The starting design is a helical minibinder of 85 residues, set against a YdhG-like domain-containing protein.

Target sequence: MSYPTDPRVDDYIDALPQWQREICRAVRDLVHEADPDVVETIKRTNRPYFVLDGNVCALLAAKTHVNVFLYDGAMVPDPEGIITAGHDNKTARTVAFRRDEPINAPALVAMFRQIIANNRAGGWRKLKRDAASG

Starting binder: MEEISKEEAKFYIMAELQEVYEEEGGKLTAKVIEKFKKIAKRILKKAKSDSPISVKIKVLEKIEEEGKKEKFDLDELIDAIFELI

The predicted pose of the binder on its target:
Amino acid sequence: MSYPTDPRVDDYIDALPQWQREICRAVRDLVHEADPDVVETIKRTNRPYFVLDGNVCALLAAKTHVNVFLYDGAMVPDPEGIITAGHDNKTARTVAFRRDEPINAPALVAMFRQIIANNRAGGWRKLKRDAASG
Amino acid sequence: MEEISKEEAKFYIMAELQEVYEEEGGKLTAKVIEKFKKIAKRILKKAKSDSPISVKIKVLEKIEEEGKKEKFDLDELIDAIFELI
């Protein structure tokens, strides 16, 4: 659990109701588990972003759920069906967690790892072009 | 198509604008601006319970306004859209 943190991300999470803090802390731990080089920051006014050679995911707590926004999630296999929204979007997906919903940690870590791998390879656009060529 | 929240609409608008912008080589043309407006209009329609007509109009006007700047910054446009929605 020891990873570099951004105090602005701490502030965002600490201000949430307890059930949302628990979800956000768990997801935060999982994205750092996916790769130790993940960096935290704040983008889009006050939203936590997790980045490694590009955006990996972002957190947004709503009234009834916590959204994990997956950048390039359309390029990520979802064999266990954890993605809850965004299926008609070209690139982005959402995993939403309501109060008391369990987090499928292995599936979420696998998604983060695939997004990070795509980022390191030059981004999903490059991967899509290379797949069409090959 | 499923109805989405305003927060989901913000994220999906951002993702598709970024995709179009990169697909066009980071170059802002009248064609790209029209694509941006079509994307925002389509996605905000899905969030109709959370996106009144006045918000849609303001978003489309902001896209047009920012597209006319000498130095365009996609992140600044997206941040402005986030504040409007």

The binder's first helix lies across the target's strands and loops, reaching from Arg47 past Phe69 and Tyr71 to Arg125. Its fourth helix gathers around Arg44, on a target loop. All structures and outcomes here are computed predictions of the interface, not measurements.

## Candidate 1: Met1His, Tyr12Ser, Glu16Leu

The binder's Met1 rests on the target's Asp88, and Glu16 on Asn89. Tyr12 lies against target Asn89 and Ala92 and hydrogen-bonds to Thr94. Changing all three brings a predicted loss, and the start remains the running best. The binder has no reliable placement, perhaps because serine cannot fill the tyrosine's space, though the changes cannot be separated.

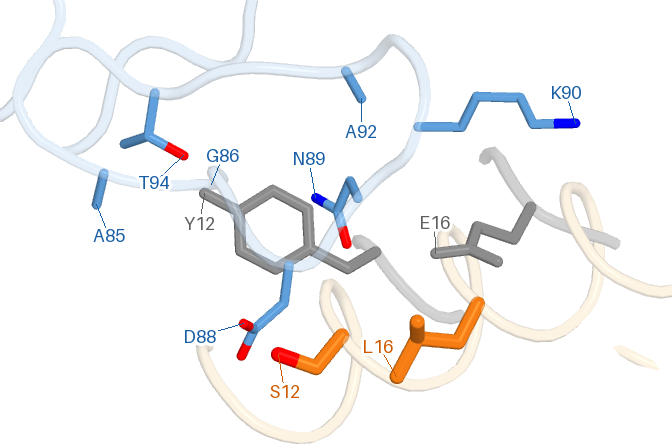
Tyr12Ser and Glu16Leu near target Asn89, Ala92 and Thr94, with old side chains gray, new ones orange and target residues blue. Here and below, any dashes link polar atoms that lie close in one sampled model; the discussion ignores those that don't recur across predictions.

## Candidate 2: Gln18Glu

Gln18, in the first helix, only grazes the target's Arg44 and Tyr71. Swapping it gives a predicted gain and a new running best. Glutamate has nearly the same shape but carries a negative charge, and its new salt bridge to Arg44 probably outweighs a lost contact between binder Glu23 and target Arg125.

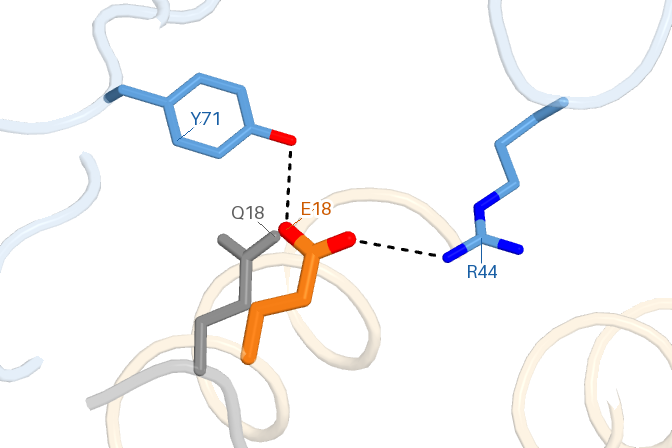
Gln18Glu beside target Arg44 and Tyr71.

## Candidate 3: Phe11Ile

Phe11 sits against the target's aromatic Phe69 and Tyr71. The result is a predicted loss, so phenylalanine stays. Isoleucine touches Phe69 and Leu60 but misses Tyr71, suggesting that this patch favors a broad ring over a shorter, branched side chain.

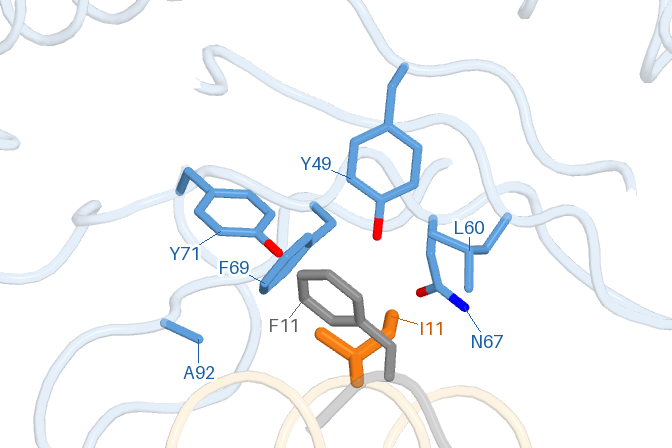
Phe11Ile among target Leu60, Phe69 and Tyr71.

## Candidate 4: Lys10Asp, Tyr12Leu, Glu18Met

Lys10 sits near the target's Arg47, a like charge, while Glu18 pairs with Arg44. Tyr12 now contacts target Phe69, Gly86, Asn89 and Thr94. A large predicted loss rules this candidate out, and its position on the target is uncertain. Any relief from repulsion may be swamped by removing the tyrosine and the salt bridge together.

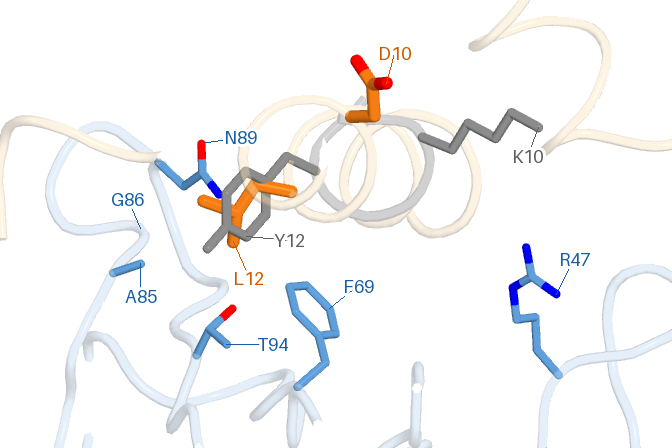
Tyr12Leu and Lys10Asp, with target Arg47, Phe69, Asn89 and Thr94.

## Candidate 5: Tyr12Arg

Here only Tyr12 changes, the residue that nestles against the target's Phe69, Gly86 and Asn89 and hydrogen-bonds to Thr94. The predicted loss is large, and tyrosine is retained. Again no dependable pose emerges. Serine, leucine and arginine all lack a ring tipped with a hydroxyl, a combination this site seems to favor.

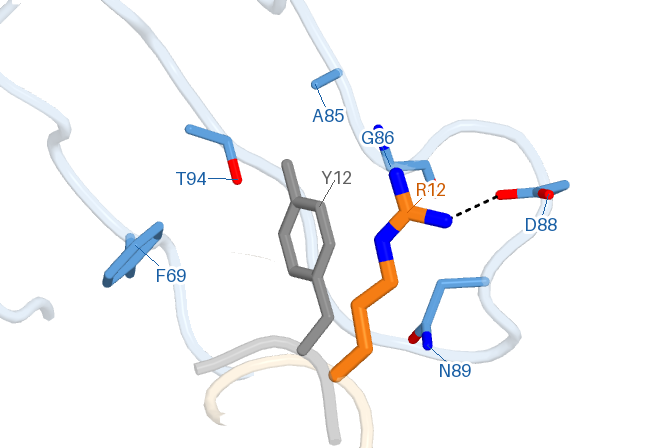
Tyr12Arg near target Phe69, Gly86, Asn89 and Thr94.

## Candidate 6: Glu19Asp, Ile78Leu, Phe82Tyr

Glu19 touches the target's Lys90, Thr91 and Trp124 and pairs with Arg125. In the fourth helix, Ile78 and Phe82 lean on target Arg44, with Phe82 also reaching Arg47. Together the changes yield a large predicted gain and become the running best.

The shorter Asp19 keeps the salt bridge and hydrogen-bonds to Thr91, despite nearing the target's acidic Asp72. Leu78 and Tyr82 stay on Arg44, and Tyr82 adds a hydrogen bond to Arg47. These new bonds plausibly help, but no change is tested alone.

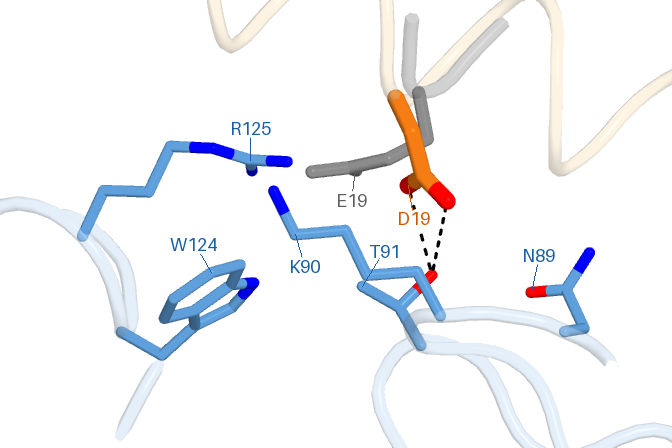
Glu19Asp beside target Lys90, Thr91, Trp124 and Arg125.

## Candidate 7: Glu23Tyr

Glu23, in the first helix, currently forms a salt bridge with the target's Lys90. Tyrosine produces a predicted loss and is dropped. Its ring settles on target Arg125, which apparently cannot make up for the missing charge pair. Binder Asp19 also loses its hydrogen bond to Thr91.

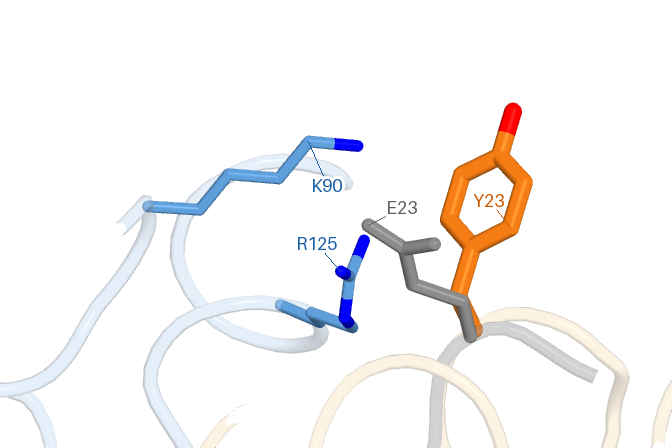
Glu23Tyr between target Lys90 and Arg125.

## Candidate 8: Met14Val, Val32Thr, Glu83Lys

Met14 lies on the target's Arg44, Glu83 hydrogen-bonds to its Thr45, and Val32 has no lasting target contact. The prediction is essentially unchanged, so the running best stands. Val14 still reaches Arg44, Thr32 finds no partner and Lys83 lets go of Thr45. That bond may matter little, or small effects may cancel.

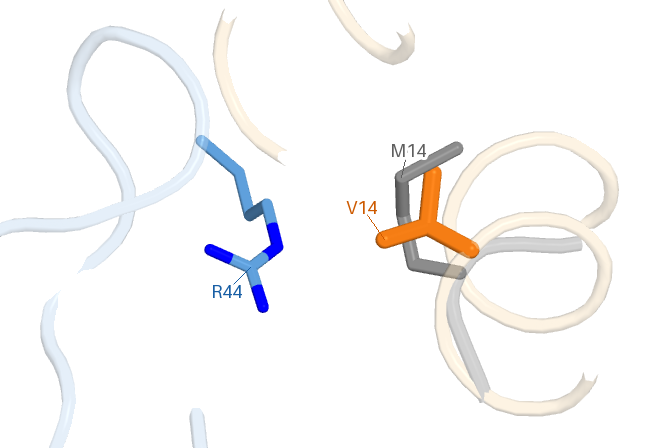
Met14Val next to target Arg44.

## Candidate 9: Met14Leu, Glu18Pro, Asp19Glu

Met14 and Glu18 both meet the target's Arg44, and Glu18 also hydrogen-bonds to Tyr71. Asp19 engages target Thr91 and Arg125. This set is discarded after a large predicted loss. Leu14 keeps its contact and Glu19 its salt bridge, but Pro18 holds neither partner. Proline also tends to disrupt helices, making it the likeliest cause.

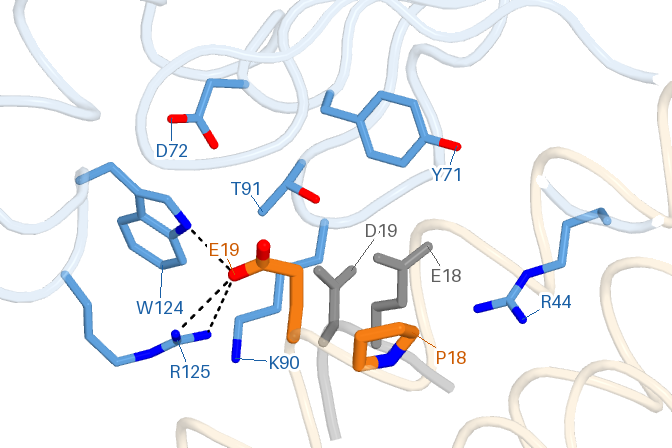
Asp19Glu and Glu18Pro, with target Arg44, Tyr71, Thr91 and Arg125.

## Candidate 10: Glu18Gln, Asp19Glu, Tyr82Phe

These changes restore the starting residues where Glu18 bonds to the target's Arg44 and Tyr71, Asp19 to Thr91 and Arg125, and Tyr82 to Arg47. A predicted loss follows, leaving the running best in place. Glu19 pairs with both Lys90 and Arg125 on the target, but Gln18 only brushes its neighbors and Phe82 cannot hydrogen-bond to Arg47. This fits the earlier benefit of a charge at position 18.

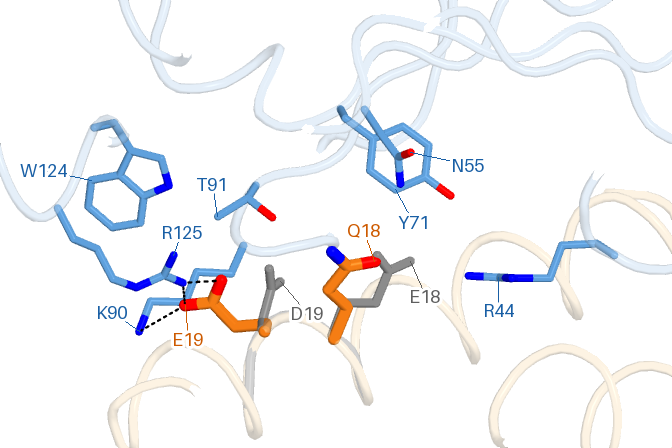
Asp19Glu and Glu18Gln, with target Arg44, Tyr71, Lys90 and Arg125.

## Candidate 11: Leu78Lys, Asp79Trp, Tyr82Trp

All three fourth-helix residues contact the target's Arg44, Asp79 through a salt bridge and a backbone hydrogen bond. Replacing them causes a large predicted loss, and none is kept. The pose is too uncertain to read, but removing an acid while adding a positive charge and bulky rings probably suits an arginine poorly.

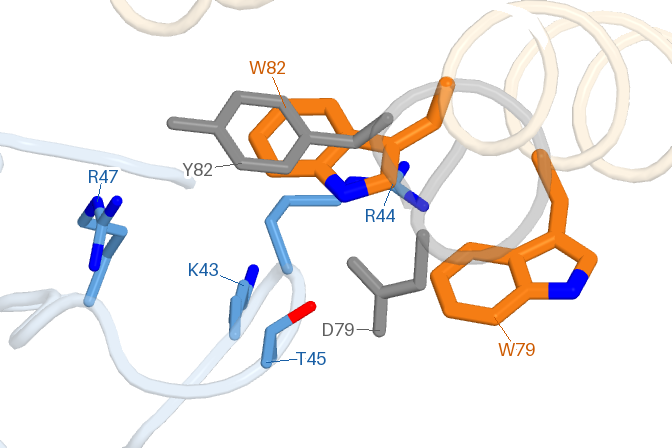
Tyr82Trp and Asp79Trp near target Arg44, Thr45 and Arg47.

## Candidate 12: Met14Val, Ser51Ile, Glu83Lys

Met14, on the target's Arg44, and Glu83, on its Thr45, change again, now with Ser51, a loop residue without a steady partner. This combination takes over as the running best with a predicted gain.

Val14 and Lys83 make only glancing contacts and Ile51 no steady one, while binder Ala15 meets target Tyr71 and Glu16 bonds to the Lys90 backbone. The changes differ from candidate 8 only at positions 32 and 51, both off the interface, so the effect may be indirect.

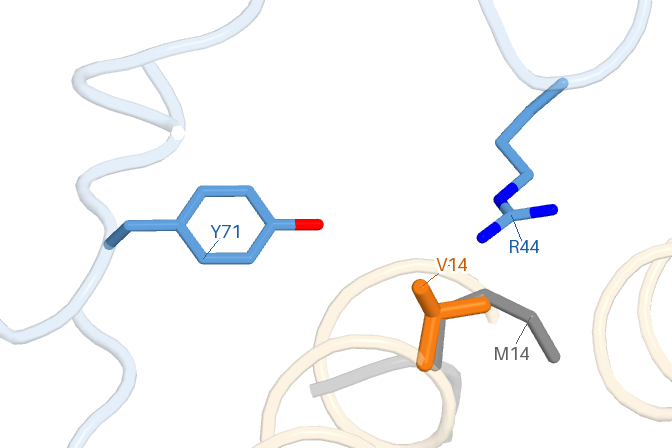
Met14Val beside target Arg44 and Tyr71.

## Candidate 13: Glu2Leu, Phe11Gln, Glu23Asp

Glu2 lies near the target's like-charged Asp88. Phe11 covers target Phe69, Leu70, Tyr71 and Ala92, and Glu23 pairs with Lys90. The candidate shows a large predicted loss and is set aside. Leu2 has no steady partner and Asp23 bridges Lys90 and Arg125, but Gln11 retains only Phe69. Binder Glu16 also loses bonds to Thr91 and Ala92. As with isoleucine, the missing ring is the probable problem.

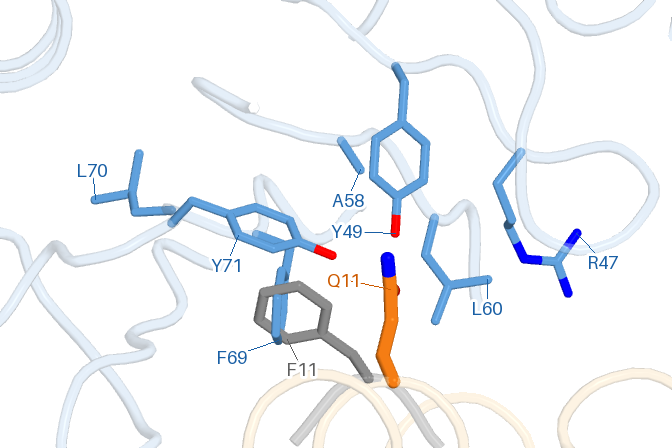
Phe11Gln against target Phe69, Leu70 and Tyr71.

## Candidate 14: Glu8Ser, Val32Thr, Lys56Arg

Glu8 skims the target's Phe69, Ala85 and Thr94, while Val32 and Lys56 have no persistent target contacts. All three changes are carried forward on a predicted gain. Ser8 lightly touches target Asn67 and Phe69, and the other two remain off the interface. The contacts do not explain the improvement.

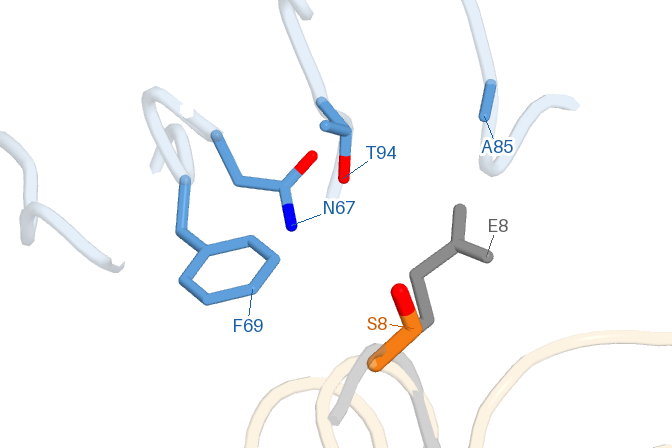
Glu8Ser near target Asn67, Phe69, Ala85 and Thr94.

## Candidate 15: Arg42His, Asp75Tyr, Asp79Glu

The binder's Arg42, in the second helix, grazes target Asp88 and Asn89. Asp75 and Asp79 each form a salt bridge with the target's Arg44. The outcome is a large predicted loss, so the running best holds. His42 hydrogen-bonds to Asp88 and Glu79 keeps its bridge, but Tyr75 hardly meets Arg44. Losing the acid at position 75 is the most plausible cause.

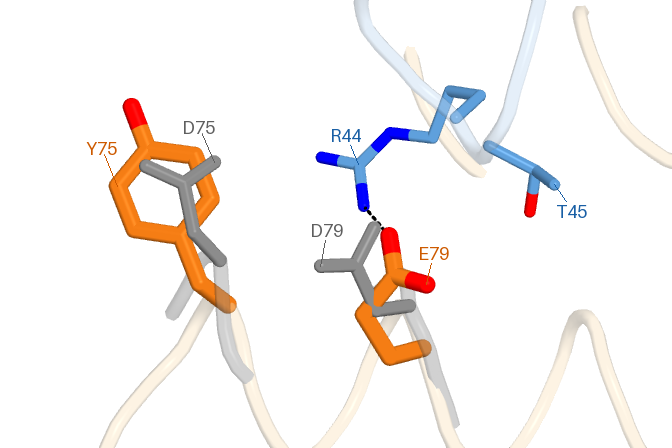
Asp79Glu and Asp75Tyr beside target Arg44 and Thr45.

## Candidate 16: Glu7Gly, Leu28Met, Asp50Glu

Glu7 rests on the target's Leu60, while the loop residues Leu28 and Asp50 have no regular partners. A predicted gain makes this the running best. Gly7 hydrogen-bonds through its backbone to target Arg47, and binder Asp79 gains packing against Arg44. Removing a side chain may let the helix approach more closely, though Met28 and Glu50, still off the interface, could contribute indirectly.

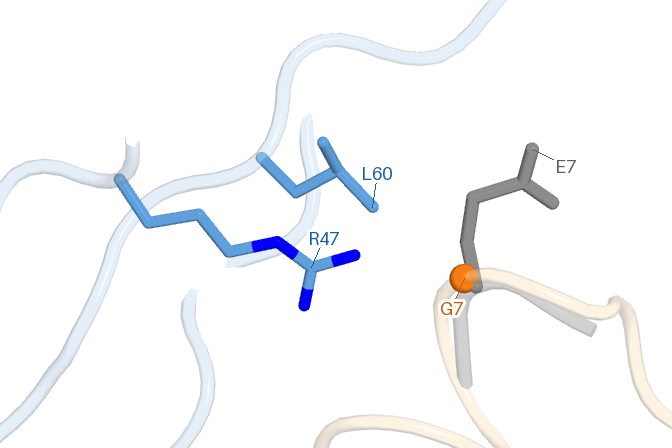
Glu7Gly near target Arg47 and Leu60.

## What this target favors

Candidate 16 is the best design overall, with a large predicted gain over the start and a confidently modelled interface.

Final binder: MEEISKGSAKFYIVAELEDVYEEEGGKMTAKTIEKFKKIAKRILKKAKSEIPISVRIKVLEKIEEEGKKEKFDLDELLDAIYKLI

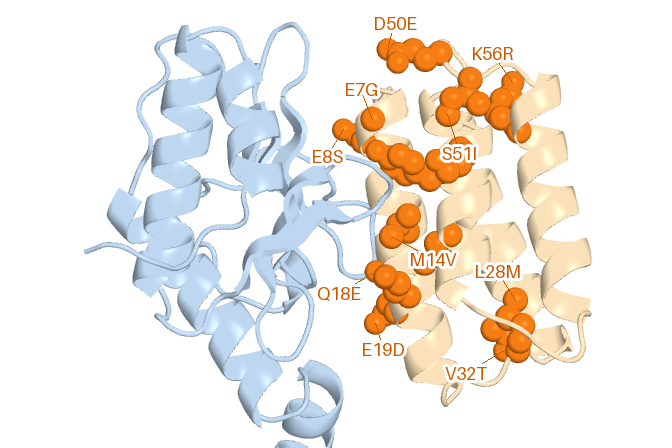
The final complex, with the target pale blue, the binder pale orange and side chains that differ from the start as orange spheres.

The predictions favor an aromatic center on the binder's first helix: Phe11 against the target's Phe69 and Tyr71, and Tyr12 lying along its Gly86 and Asn89 with a hydrogen bond to Thr94.

Around that center, they favor acids facing the target's positive charges. Binder Glu18, Asp75 and Asp79 surround Arg44, while Asp19 and Glu23 engage the region of Lys90 and Arg125. Binder Glu16 hydrogen-bonds to the target loop from Lys90 to Ala92. Leu78 and Tyr82 cover Arg44, with the tyrosine also bonding to Arg47. Small residues fit at binder positions 7, 8 and 14, although each arrived alongside other changes.

The predictions argue against removing the rings at positions 11 and 12 or the acids at 18 and 23. With less certainty, they also disfavor proline within the first helix, and bulky or positive replacements in the fourth helix where it faces the target's Arg44.